# A nanobody against GrpE

The target is GrpE from Desulfobulbales, a nucleotide exchange factor that works with the chaperone DnaK. The site lies on two helical stretches, and the binder is a nanobody of 122 residues. Structures and changes in binding all come from computation, with nothing measured.

Target: MASSTYKDIIDDKVAAWQKGLKKLEEQAAKASSDKKAQRRAKLDQLRSKIDNAVIQLHSLDEQEKVDNTMETKDKILQIFNSIDEDFPRYEEQTPYML

Starting binder: QVQLAESGGGLVQAGGSLRLSCAASGRTISFYIMGWFRQAPGKERDFVAGISRSGGNTYYADSVKGRFTITRDNYKNTLYLQMDSLKPEDTAVYYCKGLLGEDDGSKTYDVWGQGTLVTVSS

Here is the predicted structure of the unmutated complex.
Amino acid sequence: MASSTYKDIIDDKVAAWQKGLKKLEEQAAKASSDKKAQRRAKLDQLRSKIDNAVIQLHSLDEQEKVDNTMETKDKILQIFNSIDEDFPRYEEQTPYML
Amino acid sequence: QVQLAESGGGLVQAGGSLRLSCAASGRTISFYIMGWFRQAPGKERDFVAGISRSGGNTYYADSVKGRFTITRDNYKNTLYLQMDSLKPEDTAVYYCKGLLGEDDGSKTYDVWGQGTLVTVSS
């Protein structure tokens, strides 16, 4: 229960982010040449934000083995939402399943 | 498959320093988000530090901020943890872990090293 309660949810969310990122990369590859550098920089920023989020989620997941508090759930949801907001044309939302 | 081996642990007095290494083989770590974890005797494994694939972003547990520094060297395929101002409560087995690899898959590759013991005496 405690050690893996959020792991599958986190793994699924990270998978969705990586899939969304791949879709954005494919769309950027079809863009006109004058926009490619700007689109590449934005994709690099999003990848960096995802890396940061993955690191934070792993720090919280290990602590969650002992303590399943509302504060931990709120922090996880904040991390999910902060990344989902960077997918602005796809109406992605964090699943409410914590 | 990536394989991880930690080294650099040992006995050190409080206030001292150690540098841990995590040598990777089988695949370059440049495609991985990497982290350090530790497990004190009789306790659960705790997060220590993490580093992005680019190396530009790092994150630390509050208990080690300002004292520990995570770095990576892609030419040596090695992850490092510089530990300064060590305290007896830092005594633990330290593990490196690949948190996320660069592929289309979302799976965290649950690849752990075998661990290296750090003992900090007062």

Numbering is sequential along each chain, rather than following an antibody scheme. Every swap is made in the binder, and each variant is compared with the running best, initially the starting binder.

## The helix from Ser48 to Ser59

Would leucine 99 to serine be a step backward? This CDR3 leucine rests against the target's Ile55 and His58.

Yes, predicted binding worsens sharply. No reliable complex emerges, so the new contacts are unknown. A small polar side chain probably leaves a hydrophobic patch uncovered.

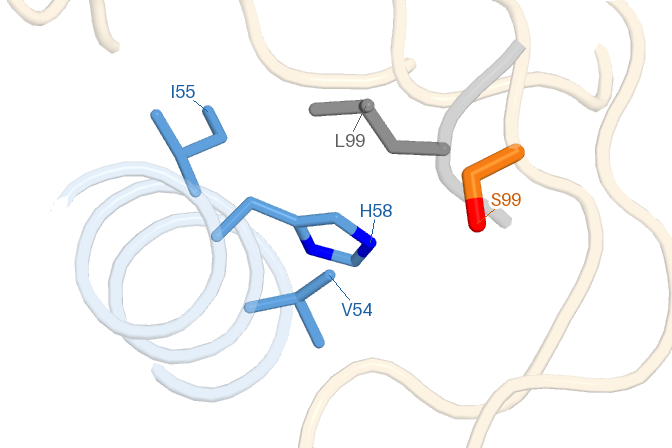
Leucine 99 to serine, overlaid on the earlier pose near target Val54, Ile55 and His58, with the old side chain gray, the new one orange and target residues blue. In every panel, a dashed line is a polar contact in that particular model; only those that persist from model to model count as bonds in the text.

How would affinity compare with isoleucine 33 changed to alanine and tyrosine 59 to serine? Ile33 in CDR1 touches the target's Asp51, Val54 and Ile55, while Tyr59 in CDR2 covers its Ile55, Gln56 and Ser59.

Predicted affinity is far lower, and the binder's placement becomes uncertain. Both swaps remove bulk around target Ile55, a plausible cause, though their effects cannot be separated.

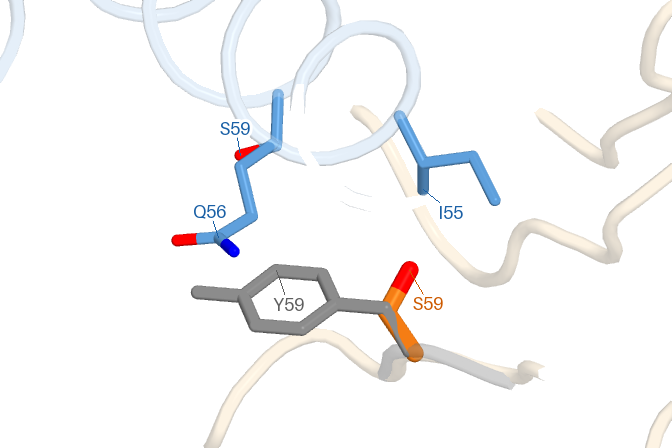
Tyrosine 59 to serine, overlaid on the earlier pose beside target Ile55, Gln56 and Ser59.

Where does glycine 50 to valine stand against the running best? This CDR2 glycine only grazes the target's Ile55.

It is predicted to fall far behind, without a dependable binding arrangement. There may be no room for a side chain here, or the backbone may need glycine's flexibility.

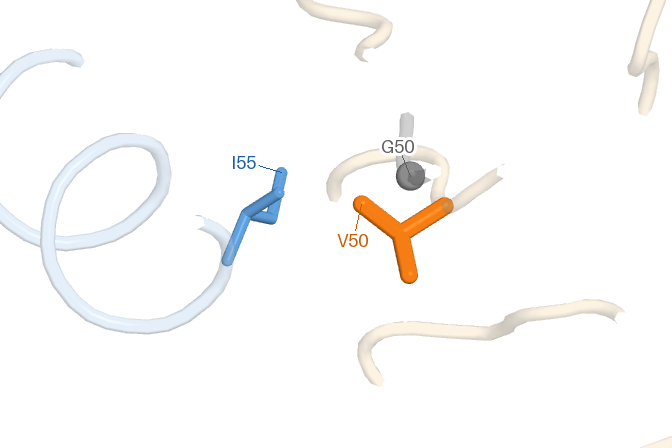
Glycine 50 to valine beside target Ile55.

Is leucine 99 to tyrosine better, worse or a tie? The leucine contacts the target's Ile55 and His58.

Worse, by prediction. Tyrosine keeps His58 but loses Ile55, while the binder's Glu44 picks up target Lys65. Together with the serine result, this suggests a preference for a medium-sized aliphatic side chain.

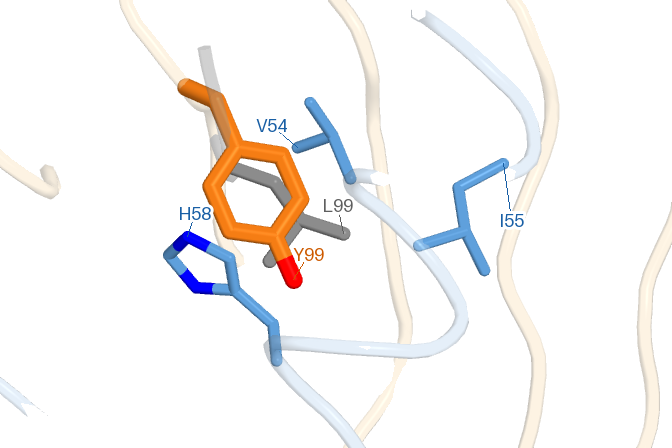
Leucine 99 to tyrosine near target Val54, Ile55 and His58.

What do isoleucine 33 to tryptophan and lysine 97 to methionine do to complex formation? Ile33 meets the target's Asp51, Val54 and Ile55, and Lys97 in CDR3 brushes its His58.

Complex formation is predicted to be strongly disfavoured, and no trustworthy pose is found. Tryptophan may crowd the helix, but losing the lysine could also matter.

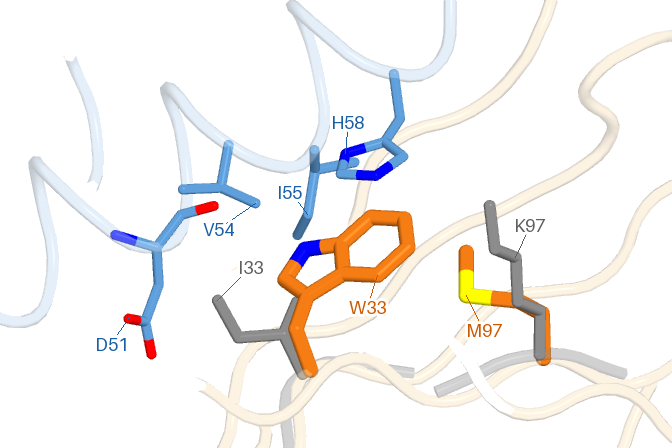
Isoleucine 33 to tryptophan and lysine 97 to methionine, overlaid on the earlier pose near target Asp51, Val54, Ile55 and His58.

Does asparagine 57 to arginine impair binding? This CDR2 asparagine hydrogen-bonds to the target's Ser48.

Yes, modelled binding is badly impaired, leaving the contacts unresolved. A long, positively charged side chain may be hard to accommodate here.

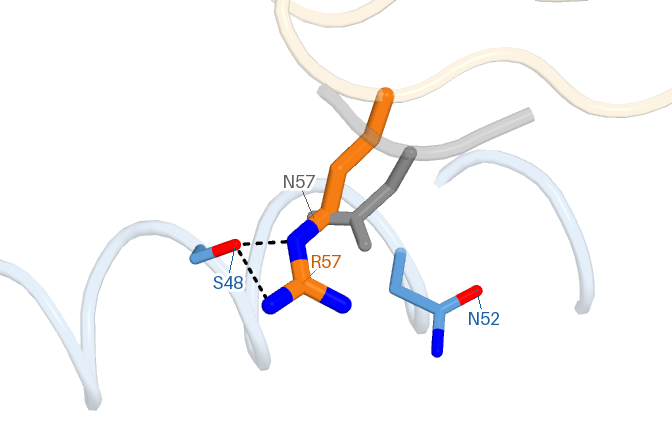
Asparagine 57 to arginine near target Ser48 and Asn52.

## CDR3 and the edges of the site

Would asparagine 57 to valine with glycine 101 to leucine be a step backward? Asn57 bonds to the target's Ser48, while Gly101 in CDR3 has no consistent partner.

No, the pair is a predicted step forward and becomes the running best. Val57 gives up the hydrogen bond and leans on target Asn52. Leu101 covers target Val14, Gln18 and Val54, and the binder's Lys107 gains a salt bridge to target Asp8. Meanwhile, binder Leu99 lets go of target Ile55, and binder Leu100 of target Val14. Hydrophobic packing across both helices may explain the gain, but neither swap is tested alone.

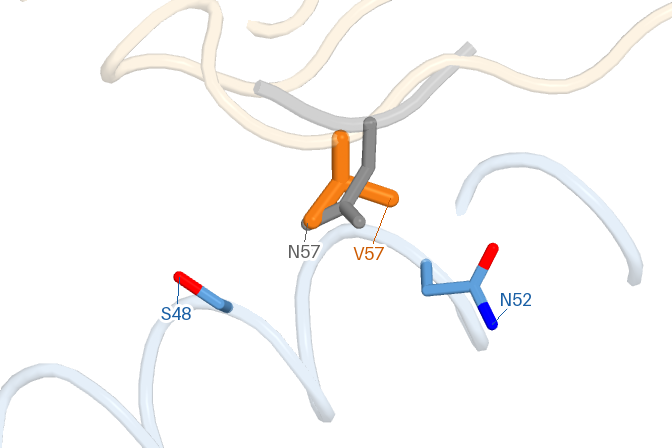
Asparagine 57 to valine near target Ser48 and Asn52.

How would affinity compare if the only further change were threonine 108 to proline? This CDR3 threonine hydrogen-bonds to the target's Asp11.

Predicted affinity is higher, and the proline is kept. Its ring lies against target Asp11 and Val14. Nonpolar contact, perhaps with a stiffer loop, seems to outweigh the lost bond.

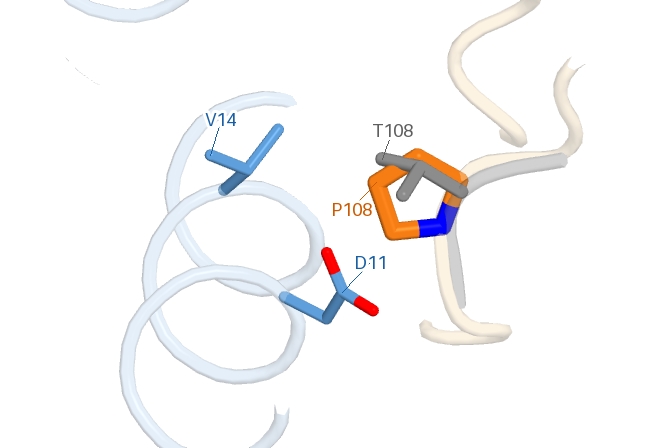
Threonine 108 to proline beside target Asp11 and Val14.

Where does leucine 99 to isoleucine stand? In the running best, the leucine rests on the target's His58.

It comes out ahead in predicted binding and is carried forward. Isoleucine retains His58 and adds target Val54. Size and hydrophobicity hardly change, so the earlier branch in its side chain probably fits the surface better.

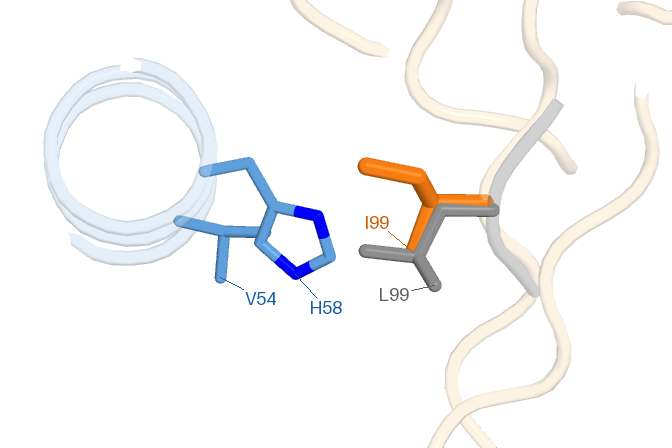
Leucine 99 to isoleucine beside target Val54 and His58.

Is glutamate 102 to phenylalanine with aspartate 103 to serine better, worse or a tie? In CDR3, Glu102 skims the target's Gln18 and Lys19, while Asp103 hydrogen-bonds to its Gln18 and touches Lys22.

A predicted tie, so the running best stays. Phe102 only brushes target Ala15, Gln18 and Lys19, and Ser103 preserves both of the aspartate's contacts. The binder's Lys107 gains a salt bridge to target Asp12. Neither negative charge appears essential.

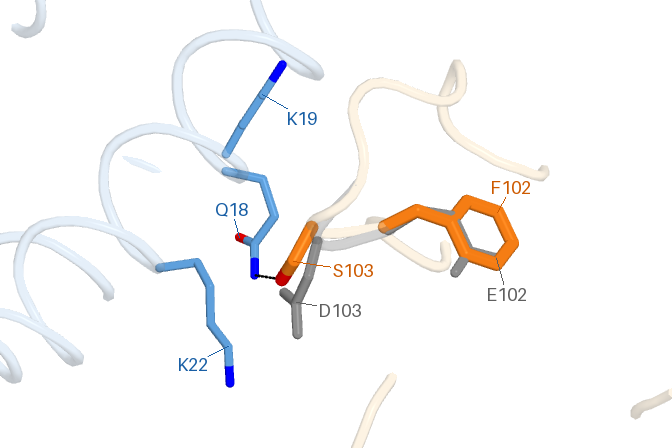
Glutamate 102 to phenylalanine and aspartate 103 to serine near target Gln18, Lys19 and Lys22.

What does lysine 107 to arginine do to complex formation? This CDR3 lysine forms a salt bridge with the target's Asp8 and lies against its Asp11.

Complex formation is predicted to be about the same, and the lysine stays. Arginine packs against target Asp8 and Asp11 and makes salt bridges with Asp8 and Asp12. The extra bridge may add little because water competes for exposed charges.

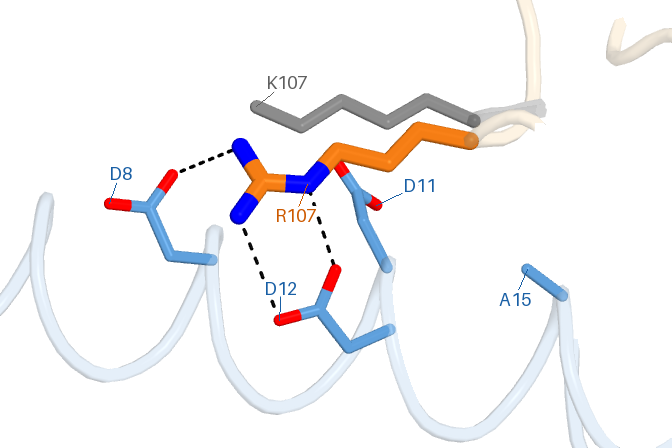
Lysine 107 to arginine near target Asp8, Asp11, Asp12 and Ala15.

Does aspartate 103 to serine impair binding on its own? The aspartate bonds to the target's Gln18 and touches its Lys22.

No, predicted binding is left intact, and the running best is unchanged. Serine makes the same contacts, suggesting that a small hydrogen-bonding group is enough.

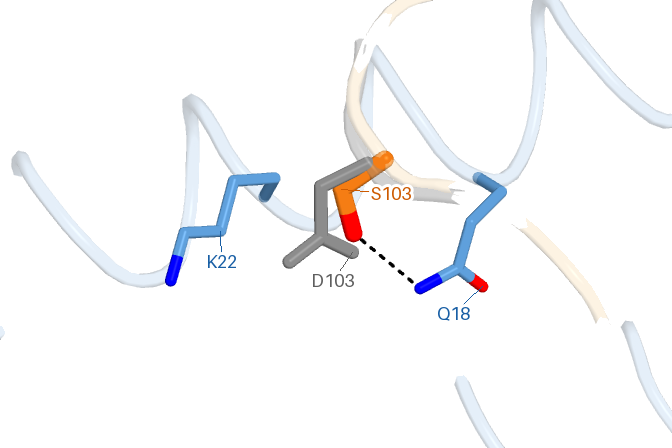
Aspartate 103 to serine beside target Gln18 and Lys22.

## Around Gln18, Asp51 and Ile55

Would arginine 53 to threonine be a step backward? This CDR2 arginine engages the target's Asp51 through packing, a salt bridge and a backbone hydrogen bond. It also bonds to target Gln18 and lies against Arg47, despite their like charges.

Yes, predicted binding worsens greatly. Threonine merely grazes Asp51. Binder Leu101 also loses target Val14, and binder Asp103 its bond to Gln18, although Lys107 gains a bridge to target Asp12. Arginine's reach and charge probably help secure the binder across both helices.

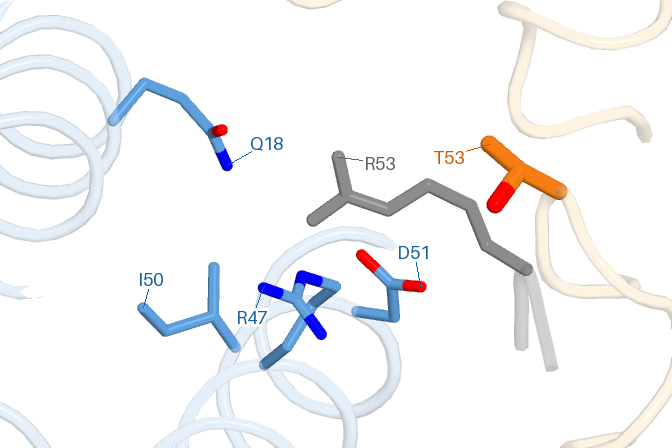
Arginine 53 to threonine near target Gln18, Arg47, Ile50 and Asp51.

How would affinity compare with glycine 50 changed to serine and isoleucine 51 to methionine? Both CDR2 residues lightly touch the target's Ile55.

Predicted affinity is far lower. Ser50 hydrogen-bonds to target Asn52, Met51 has no lasting contact, and the binder shifts. Its framework Phe47 moves from target Ile55 and Ser59 to Gln56, Phe37 takes its place, and Arg53 loses its bond to target Gln18. As with valine, a side chain at position 50 may be disruptive, though methionine could contribute.

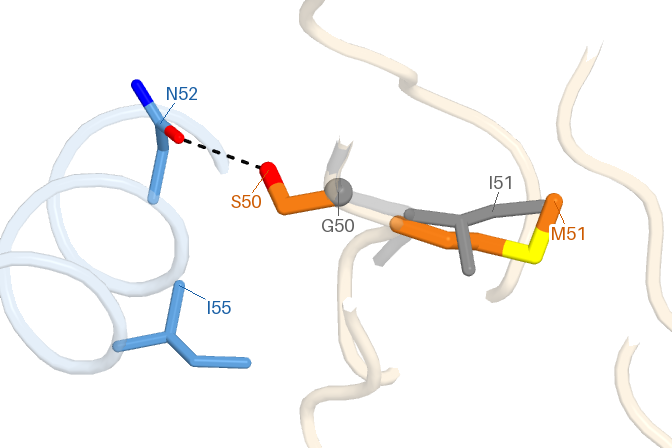
Glycine 50 to serine and isoleucine 51 to methionine near target Asn52 and Ile55, with the old binder overlaid on the new pose.

Where does isoleucine 51 to phenylalanine with arginine 53 to histidine stand? Ile51 grazes the target's Ile55, while Arg53 contacts its Gln18, Arg47 and Asp51.

Far behind, in predicted binding. Phe51 still just grazes Ile55. His53 hydrogen-bonds to Asp51 but lacks the salt bridge and the other partners. Binder Asp103 loses target Gln18, while binder Leu101 gains contact with Val54 and Asp110 a bond to His58. The threonine result points to losing arginine as a likely cause, without clearing phenylalanine.

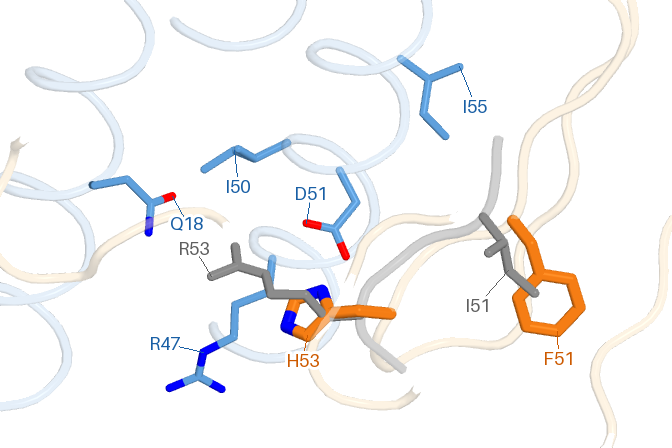
Isoleucine 51 to phenylalanine and arginine 53 to histidine near target Gln18, Arg47, Asp51 and Ile55.

Is glutamate 102 to phenylalanine alone better, worse or a tie? The glutamate skims the target's Gln18 and Lys19.

The prediction is a tie, and the swap is not kept. Phenylalanine touches the same residues just as lightly, and binder Lys107 again reaches target Asp12. The ring apparently finds little surface to bury.

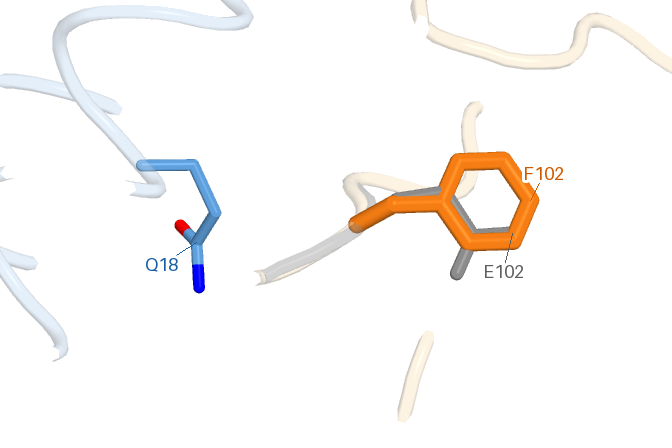
Glutamate 102 to phenylalanine near target Gln18.

What do isoleucine 33 to proline and isoleucine 99 to valine do to complex formation? Ile33 sits on the target's Asp51, Val54 and Ile55, and Ile99 on its Val54 and His58.

Complex formation is predicted to be strongly disfavoured. Pro33 loses Val54 and Val99 loses His58. Binder Leu101 and Asp103 lose their packing on target Val14 and bond to Gln18, respectively. Binder Lys107 gains target Asp12, but Asp110 approaches the like-charged target Glu62. Thinner central packing is a plausible cause, though neither swap can be singled out.

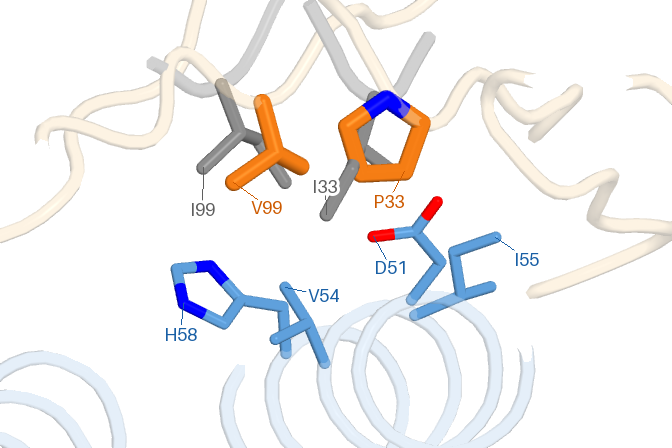
Isoleucine 33 to proline and isoleucine 99 to valine near target Asp51, Val54, Ile55 and His58.

## What this surface wants

The best design overall carries asparagine 57 to valine, leucine 99 to isoleucine, glycine 101 to leucine and threonine 108 to proline. It has a confidently modelled interface and is predicted to bind far better than the starting binder.

Final binder: QVQLAESGGGLVQAGGSLRLSCAASGRTISFYIMGWFRQAPGKERDFVAGISRSGGVTYYADSVKGRFTITRDNYKNTLYLQMDSLKPEDTAVYYCKGILLEDDGSKPYDVWGQGTLVTVSS

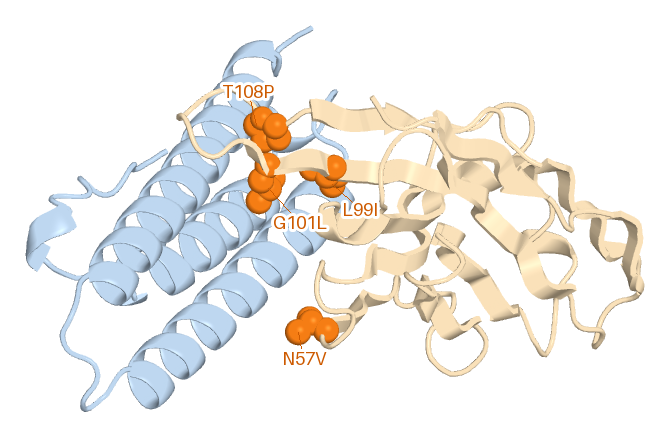
The final complex, with the target pale blue, the binder pale orange and side chains that differ from the start as orange spheres.

The predictions favour hydrophobic cover over the target's Val54, Ile55 and His58, supplied by the binder's Ile33, Phe47, Tyr59 and Ile99. At position 99, isoleucine outdoes leucine, which outdoes serine and tyrosine. They also favour binder Pro108 over target Asp11 and Val14 and, as a pair, binder Val57 against target Asn52 with Leu101 over Val14 and Gln18.

The main polar anchor appears to be the binder's Arg53, whose long, positive side chain joins target Asp51 and Gln18. The edges are more tolerant: binder position 102 accepts glutamate or phenylalanine, 103 aspartate or serine, and 107 lysine or arginine facing the target's aspartates.

The predictions argue against replacing the binder's Arg53, adding a side chain at Gly50 or putting arginine at 57. Replacing Ile33 also looks risky, although it is only tried alongside other swaps.